On a helix of the target sat an arginine on which a histidine, a glutamine and a phenylalanine of the starting antibody all converged. That target was a nitrogen-regulation-associated phosphocarrier protein kinase/phosphorylase from Enterobacteriaceae, possibly just one domain of it, and the binder was an Fv. Every structure and binding outcome here came from a model, and none was measured.

The target: MASIYDSLHPAMLRALSMIAQEAEKHGLDLRLCGEMAGDPMCVAILIGLGYRHLSMNGRSVARVKYLLRHIDFEDAQTLARRSLEAQMATEVRHQVAAFMERRGMGGLIRGGL

The starting Fv, numbered sequentially along each chain: VH: DVQLQESGPSLVKPSQTLSLTCSVTGDSVTNNFWSWIRKFPGNRLEYMGYVLNEEDSLYNPSLKSRISITRDTSKNQYYLDLNSVTTEDTATYYCANVGSDYWGQGTLVTVSA VL: DIVLTQSPATLSVTPGNSVSLSCRASQSIYNELHWYQQKSHESPRLLIKFAKTLVSGIPSRFSGSGSGTDFTLSINSVETEDFGMYFCQQGLSGLATFGGGTKLEIK

Folding the sequences together gives this model.
């Protein structure tokens, strides 16, 4: 069924949103690490959901830093809210692709090299 | 500099398949959104769909049963196939990447007996 | 399925005067509204992105405003080269949609 890259499934994103809201409510430090934190397709959504501390392998750091310098936080929040209403991961993927393409970051869609 | 150029027939008979080619130079068809858009007589624009990669394409629901957008990475081209055309499919067809504002010059296709 | 409604359908103006073109979305599209110009026998050209951001190379007499569902393209002191079709386009989802267009013509 879904691969490890099914991180963009709306159910997963809703779970991450719930965790972020609970952490905010209780003043807890919110961190995310692993493959999702270094994936340009995911990072804009994660920032929009409220994740501020992302840990990733060194190979991904440059691409993610480039993305973070070139997105507006309010726009990322809007993207995240839209993704929570999606029905399937492919719908979210298309939303992120459109978001990044409009902002000149379409090259990152391929996952970087 | 990215350039897009449409090619294909200018006249197609009803019930046939309309097939168009977009040749892309200056960028790879593997990188970004590659779309087909058409403009009807009377100046209405319709976004027909796009291809992102081999597993991700998105089609206008009004065309979903009739449309296919595919690509050939070796030729750096992407294609429109529109089945079972009628006179209502008469339009100027553009290949485009809307996010980056790249458009072909457009090709008029007339559907008539 | 987001519907964009442009008004008026045709706008007649004397060069030198200013005009405003309206685009309304059937639901909030936040700032993901873009404006295109298309002159006869030409491809569309992007004027304004994200409701308000003027694209490089576009004259400063063009400006955009609005958010959510109501958007406006303004042309201050229309020049003869500005006549043609104007389309709004939403980019919120992967499948973009266009408004029906406003024809700007000489009065």
């Amino acid at each position: 069924m879904a691969s490890i890259y099914d991180s963009l499934h709306p159910a997963m994103l809703r779970a991450l949103s719930m965790i972020a809201q609970e952490a905010e409510k209780h003043g807890l430090d919110l961190r995310l690490c692993g493959e999702m934190a270094g994936d340009p397709m995911c990072v804009a959504i994660l920032i929009g959901l409220g994740y501020r501390h992302l840990s990733m392998n060194g190979r991904s750091v440059a691409r993610v830093k480039y993305l973070l310098r070139h997105i507006d936080f309010e726009d990322a929040q809007t993207l995240a809210r839209r993704s929570l209403e999606a029905q399937m991961a492919t719908e979210v993927r298309h939303q992120v692709a459109a978001f990044m393409e409009r902002r000149g970051m379409g090259g990152l869609i391929r996952g970087g090299l | 500099d990215v350039q897009l150029q449409e090619s294909g027939p200018s006249l197609v008979k009803p019930s046939q398949t309309l097939s168009l080619t977009c040749s892309v130079t200056g960028d790879s068809v593997t990188n970004n959104f590659w779309s087909w858009i058409r403009k009807f007589p009377g100046n209405r624009l319709e976004y027909m769909g796009y291809v992102l990669n081999e597993e991700d394409s998105l089609y206008n629901p009004s065309l979903k049963s009739r449309i296919s957008i595919t690509r050939d990475t070796s030729k750096n081209q992407y294609y429109l196939d529109l089945n079972s055309v009628t006179t209502e499919d008469t339009a100027t067809y553009y290949c485009a990447n809307v996010g980056s504002d790249y458009w072909g010059q457009g090709t008029l296709v007339t559907v008539s007996a | 399925d987001i519907v964009l409604t442009q008004s008026p359908a045709t706008l007649s103006v004397t060069p030198g005067n200013s005009v405003s073109l309206s685009c309304r979305a059937s639901q909030s599209i936040y700032n993901e509204l873009h404006w295109y110009q298309q002159k006869s026998h030409e491809s569309p050209r992007l004027l304004i992105k994200f409701a308000k951001t003027l694209v490089s190379g576009i004259p400063s007499r063009f400006s955009g405003s609005g958010s959510g569902t109501d958007f406006t393209l303004s042309i201050n002191s229309v020049e003869t080269e500005d006549f043609g079709m104007y389309f709004c386009q939403q980019g919120l989802s992967g499948l973009a949609t266009f408004g029906g267009g406003t024809k700007l013509e000489i009065k």

The arginine was Arg102, part of a largely helical site rich in charged residues. The light chain faced it, along with the target's Thr78, Arg82 and Arg103, while the heavy chain covered Arg93, His94, Ala97, Ala98, Glu101 and Arg110. Each variant was made from the working design, the best up to that point, and compared with it.

The first mutant, heavy-chain p.Tyr50Gly + light-chain p.Glu32Arg, was predicted to be strongly affinity-reducing. Tyr50, in CDR-H2, had packed against and hydrogen-bonded to the target's His94, and Glu32, in CDR-L1, had formed a salt bridge with Arg103. The variant could not be placed reliably. Losing the ring or setting arginine against arginine might each explain that.

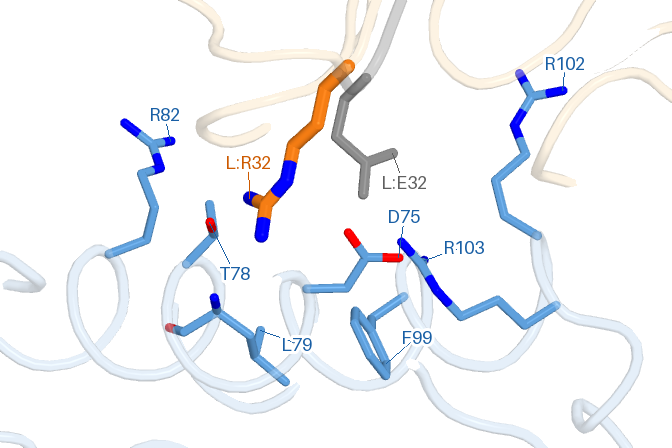
Light-chain p.Glu32Arg laid onto the earlier pose near Asp75, Arg102 and Arg103, with the old side chain gray, the new one orange and target residues blue. Each close-up shows one of several predicted models, with close polar atoms joined by dashes; a bond that most other predictions lack is treated as absent in the text.

Basically, heavy-chain p.Gly99Ser left predicted binding where it was. This CDR-H3 glycine had only grazed the target's Glu101 and Arg102, whereas serine packed against Arg102. Heavy-chain Asp56 and Leu58 gained contacts with His94, but Asn97 lost its hydrogen bond to Glu101. The gains and the loss perhaps cancelled, and the working design stayed.

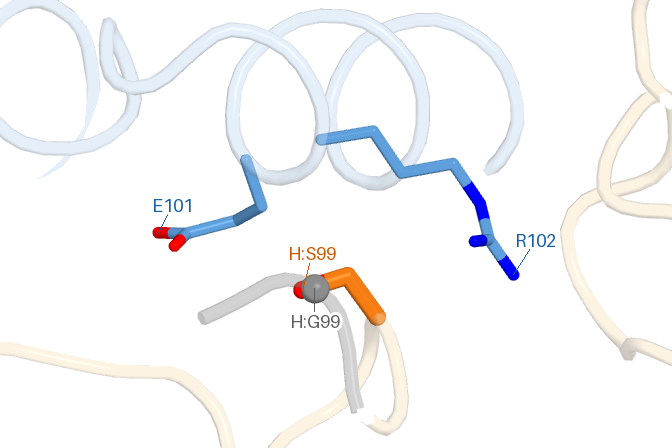
Heavy-chain p.Gly99Ser with the target's Glu101 and Arg102.

With heavy-chain p.Asn32Ser + p.Tyr50Leu, modelled binding was greatly diminished. Asn32, in CDR-H1, had scarcely reached the target's Glu101 and Gly106, and no dependable pose emerged. Leucine cannot make Tyr50's side-chain hydrogen bond, so suspicion fell on that substitution, although it was not isolated.

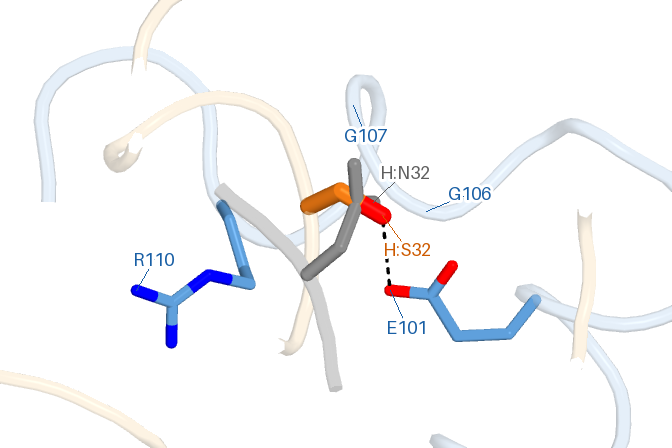
Heavy-chain p.Asn32Ser near the target's Glu101, Gly106 and Arg110.

The heavy-chain p.Asn97Arg + light-chain p.Tyr30Thr variant's predicted engagement with the target faded. Asn97, in CDR-H3, had hydrogen-bonded to Glu101, and Tyr30, in CDR-L1, had rested on Thr78. Arginine might seem a natural partner for a glutamate, but it is much longer than asparagine and may not have fitted. With the pose uncertain, the cause stayed open.

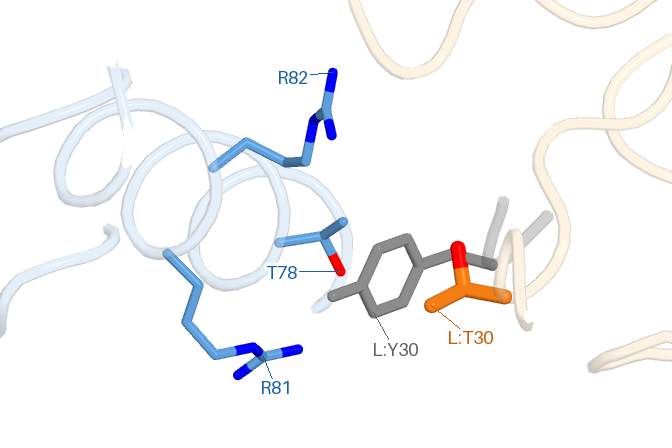
Light-chain p.Tyr30Thr laid onto the earlier pose beside the target's Thr78, Arg81 and Arg82.

The next mutant, light-chain p.Asn31Arg, was predicted to be affinity-enhancing. This CDR-L1 asparagine had hardly reached the target's Asp75, while arginine spanned the gap and made a salt bridge. That apparently outweighed the nearby like charge of Arg103 and the loss of some light-chain contacts with Arg102. The heavy chain also gained contacts, including a backbone hydrogen bond from Gly99 to Glu101. This became the working design.

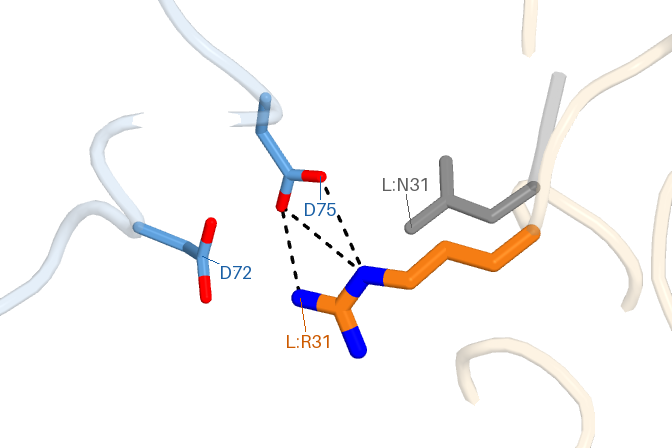
Light-chain p.Asn31Arg with the target's Asp72 and Asp75.

Heavy-chain p.Gly99Lys + light-chain p.Leu92Arg pushed predicted binding sharply downward. Gly99 had held that backbone bond, and Leu92, in CDR-L3, had packed on the target's Arg82 and bonded to it through the backbone. No trustworthy pose remained. Both substitutions brought positive charge toward target arginines, so repulsion was a plausible cause.

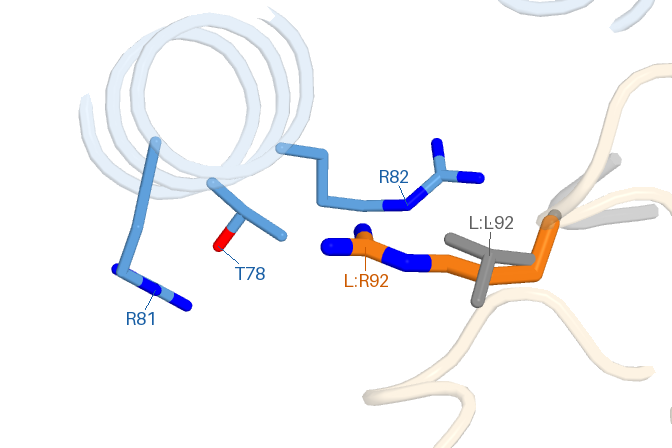
Light-chain p.Leu92Arg laid onto the earlier pose near the target's Thr78, Arg81 and Arg82.

When heavy-chain p.Asp56His + p.Gly99Arg was examined, computed binding was greatly diminished. Asp56, in CDR-H2, had formed a salt bridge with the target's Arg93. The Fv now sat differently, with His56 against His94 and Glu101, and Arg99 leaving Glu101 for a salt bridge with Glu91 and a hydrogen bond to Gln95. These new contacts evidently did not make up for the original arrangement.

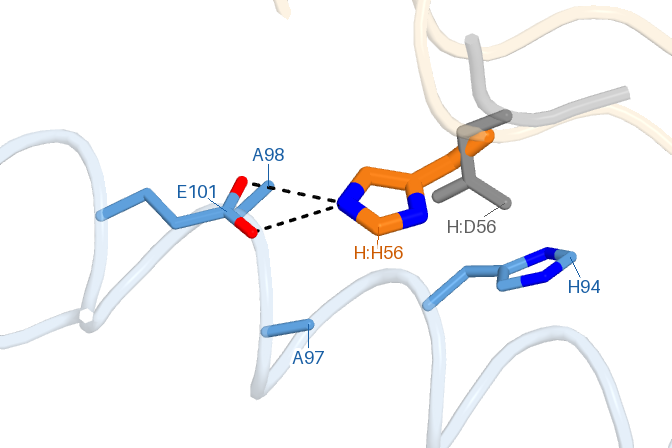
Heavy-chain p.Asp56His, with the old binder laid onto the new pose, near the target's His94, Ala97, Ala98 and Glu101.

The heavy-chain p.Gly99Asn + light-chain p.Phe50Lys variant's engagement was expected to fade steeply. Gly99 had bonded to the target's Glu101, and Phe50, in CDR-L2, had lain against Arg102 and Arg103. The model found no convincing placement. An aromatic face suits arginine's flat, charged tip, whereas lysine would repel it, though Asn99 might also have contributed.

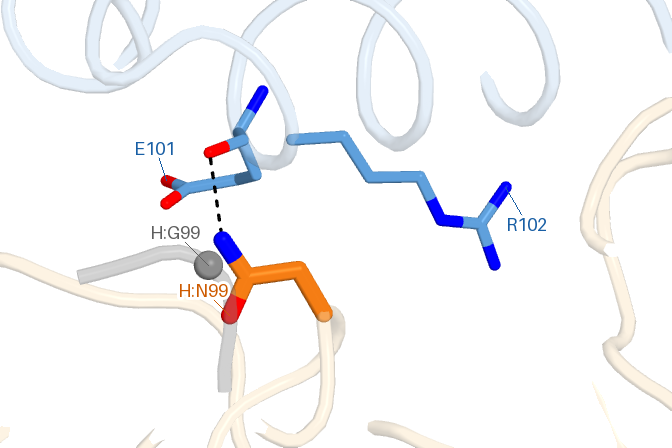
Heavy-chain p.Gly99Asn with the target's Glu101 and Arg102.

On its own, light-chain p.Phe50Arg was classed by the model as strongly affinity-reducing. The ring's packing on the target's Arg102 and Arg103 again gave way to an unresolved pose. One substitution at this position was therefore enough, probably because it both removed the ring and crowded positive charges together.

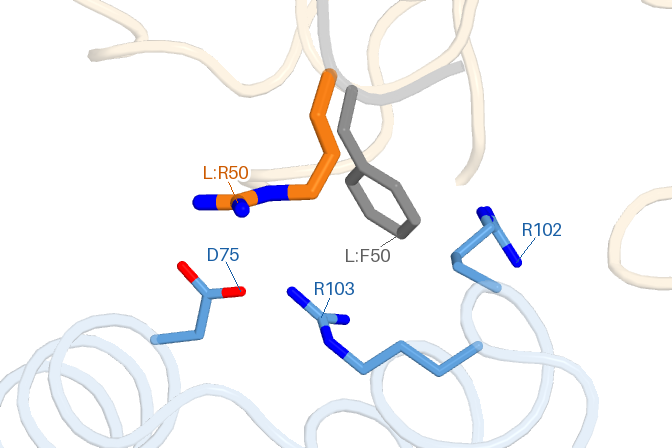
Light-chain p.Phe50Arg laid onto the earlier pose near the target's Asp75, Arg102 and Arg103.

Heavy-chain p.Asn32Tyr + p.Gly99Ser pushed predicted binding upward. Asn32 had packed on the target's Gly106, while Tyr32 only brushed Glu101 and Arg110. Ser99 traded glycine's bond to Glu101 for packing on Arg102. Nearby, heavy-chain Asn31 and Phe33 gained backbone hydrogen bonds to Arg110 and Glu101, although some other contacts were lost. Serine alone had been neutral in an earlier background, so tyrosine or the pairing may have reseated CDR-H1. Both were carried forward.

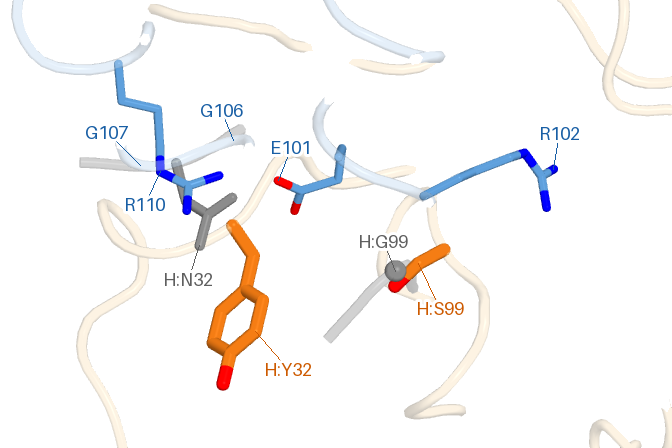
Heavy-chain p.Asn32Tyr + p.Gly99Ser with the target's Glu101, Arg102, Gly106 and Arg110.

With light-chain p.Phe50Asp, modelled binding was greatly diminished. Aspartate did make a salt bridge with the target's Arg103, but it gave up the packing on both arginines and lay close to the like charge of Asp75. Since either charge had now fared badly here, the aromatic surface itself seemed to matter.

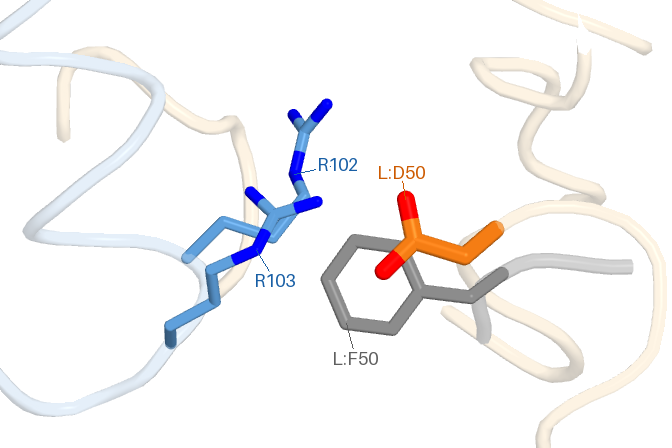
Light-chain p.Phe50Asp with the target's Arg102 and Arg103.

The heavy-chain p.Thr30His + p.Phe33Tyr variant's predicted engagement faded. In CDR-H1, position 30 only skimmed the target's Arg110 before and after. Tyr33 kept Phe33's packing on Ala97, Glu101, Ile109 and Arg110, but lost Leu113 and the backbone bond to Glu101. The added hydroxyl may have displaced the loop, though His30 could not be excluded.

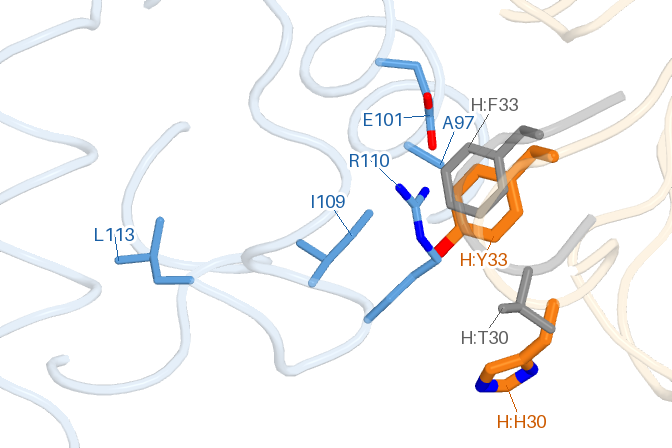
Heavy-chain p.Thr30His + p.Phe33Tyr with the target's Ala97, Glu101, Ile109, Arg110 and Leu113.

The mutant heavy-chain p.Asp56Phe was predicted to be affinity-reducing. Aspartate had paired with the target's Arg93 and both packed on and hydrogen-bonded to His94. Phenylalanine merely leaned on Arg93, and new contacts by its neighbours did not compensate. This arginine, it seemed, was better met by a carboxylate than by a ring.

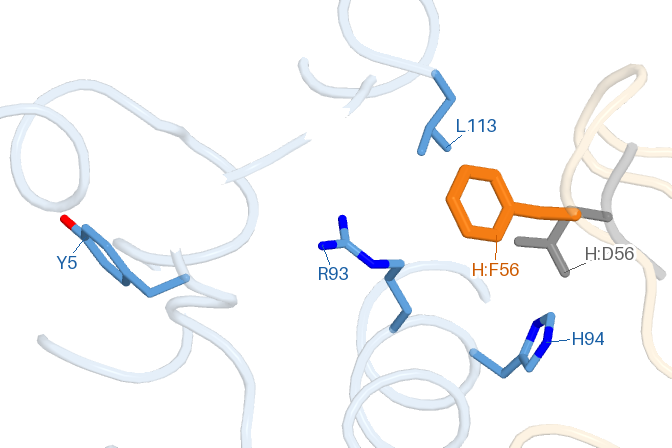
Heavy-chain p.Asp56Phe with the target's Arg93, His94 and Leu113.

Basically, heavy-chain p.Thr30Gln moved predicted binding nowhere. Glutamine, like threonine, made only glancing contact with the target's Arg110, as suited a side chain at the rim of the interface. Threonine was retained.

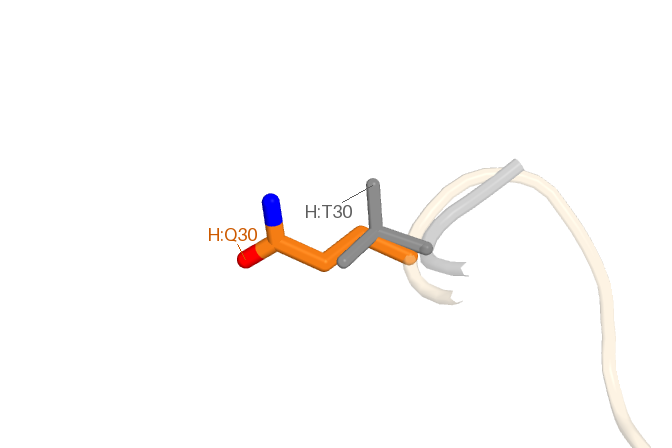
Heavy-chain p.Thr30Gln, with no target residue close enough to be drawn.

When light-chain p.Tyr30Asn was examined, computed binding was essentially unaffected. Tyrosine had packed on the target's Thr78 and Arg81, while asparagine packed on Glu74 and Thr78 and hydrogen-bonded to the latter. Light-chain Leu92 also reached Thr78. The polar contact apparently offset the lost ring, and the working design kept its tyrosine.

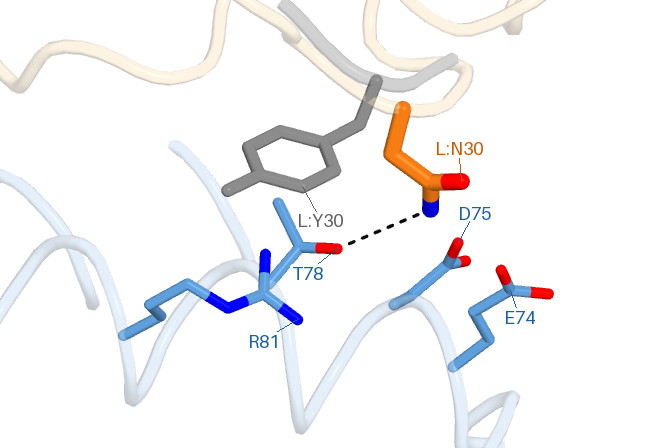
Light-chain p.Tyr30Asn with the target's Glu74, Thr78 and Arg81.

The heavy-chain p.Phe33Leu + light-chain p.Leu92Tyr variant's predicted engagement intensified. Leu33 gave up the target's Ile109, Arg110 and Leu113 but kept the packing on Ala97 and Glu101 and the backbone bond to Glu101. Where Leu92 had packed only on Arg82, Tyr92 also covered Thr78 and made a backbone hydrogen bond to Arg82. Heavy-chain Ser99 shifted from Arg102 to bond with Glu101's backbone. The ring's wider coverage may have helped, but the credit could not be divided. Both entered the working design.

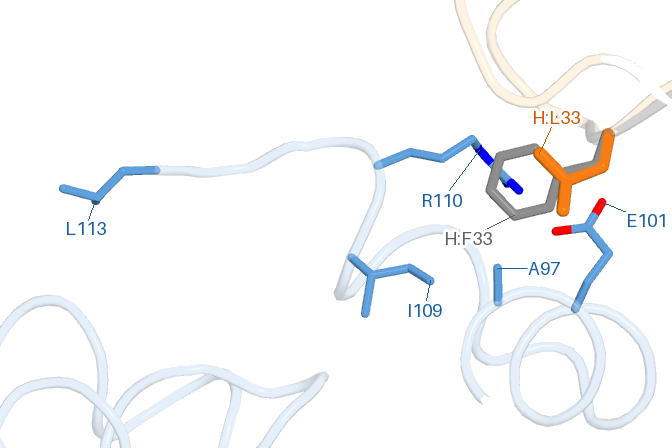
Heavy-chain p.Phe33Leu with the target's Ala97, Glu101, Ile109, Arg110 and Leu113.

The mutant heavy-chain p.Asp56Tyr + light-chain p.Tyr92Leu was classed by the model as affinity-reducing. Tyr56 packed on the target's Arg93 but lost the salt bridge and the His94 contacts, much as phenylalanine had. Leu92 kept its packing on Arg82 but lost Thr78 and the backbone bond. The change at position 56 might have sufficed, so the cost of the reversion remained unknown.

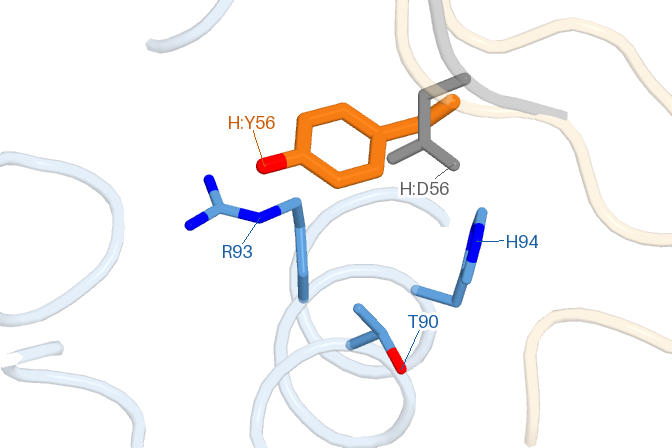
Heavy-chain p.Asp56Tyr with the target's Thr90, Arg93 and His94.

Heavy-chain p.Leu33Gln + p.Leu52Tyr pushed predicted binding sharply downward. Gln33 still touched the target's Ala97 but lost its hold on Glu101, as did heavy-chain Ser99. In CDR-H2, Leu52 had lain loosely beside Arg93, His94 and Ala97, whereas Tyr52 only grazed Arg110. A polar amide on a nonpolar patch, a bulky neighbour, or both may have unsettled this region.

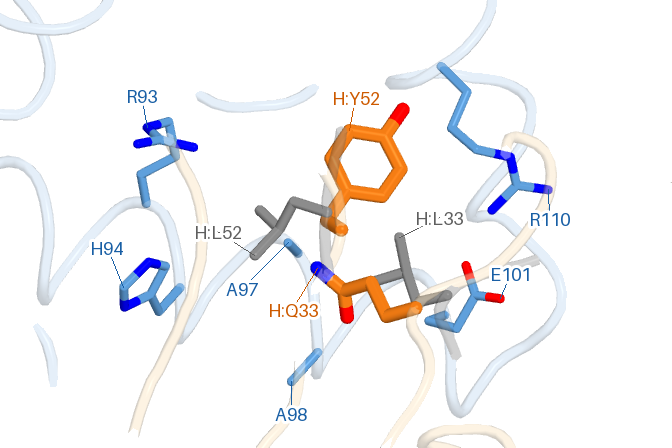
Heavy-chain p.Leu33Gln + p.Leu52Tyr with the target's His94, Ala97, Glu101 and Arg110.

The best design overall thus carried heavy-chain p.Asn32Tyr + p.Phe33Leu + p.Gly99Ser and light-chain p.Asn31Arg + p.Leu92Tyr. It was predicted to bind far better than the start, with a confidently modelled interface.

Its sequence: VH: DVQLQESGPSLVKPSQTLSLTCSVTGDSVTNYLWSWIRKFPGNRLEYMGYVLNEEDSLYNPSLKSRISITRDTSKNQYYLDLNSVTTEDTATYYCANVSSDYWGQGTLVTVSA VL: DIVLTQSPATLSVTPGNSVSLSCRASQSIYRELHWYQQKSHESPRLLIKFAKTLVSGIPSRFSGSGSGTDFTLSINSVETEDFGMYFCQQGYSGLATFGGGTKLEIK

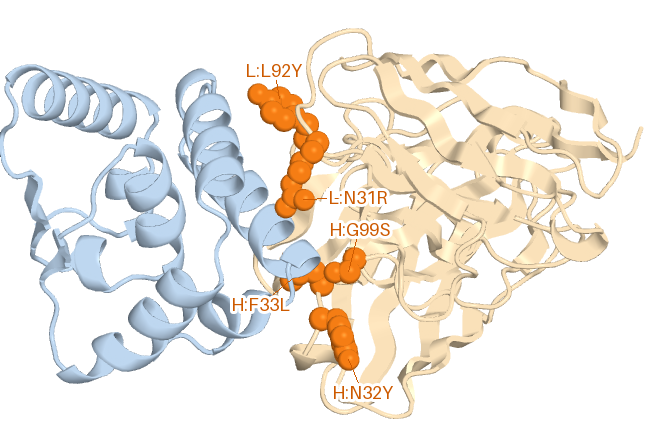
The whole final complex, with the target pale blue, the binder pale orange and side chains that differ from the start as orange spheres.

So what did this target want? On the light chain, the predictions favored an aromatic ring at position 50 against Arg102 and Arg103, and a long positive side chain at 31 to reach Asp75. Tyrosine at 92 over Thr78 and Arg82 was favored too, though never tested alone. Glu32 and His34 supplied polar partners for Arg103 and Arg102, and position 30 accepted tyrosine or asparagine.

On the heavy chain, they favored aspartate at 56 for Arg93 and His94. Evidence from paired substitutions also supported tyrosine at 32 and 50, a nonpolar residue at 33 that covered Ala97 and kept the backbone bond to Glu101, and a small residue at 99. The things to avoid were either charge at light-chain 50, a ring at heavy-chain 56 and, less certainly, added positive charge facing the target's arginines with no acidic partner in reach.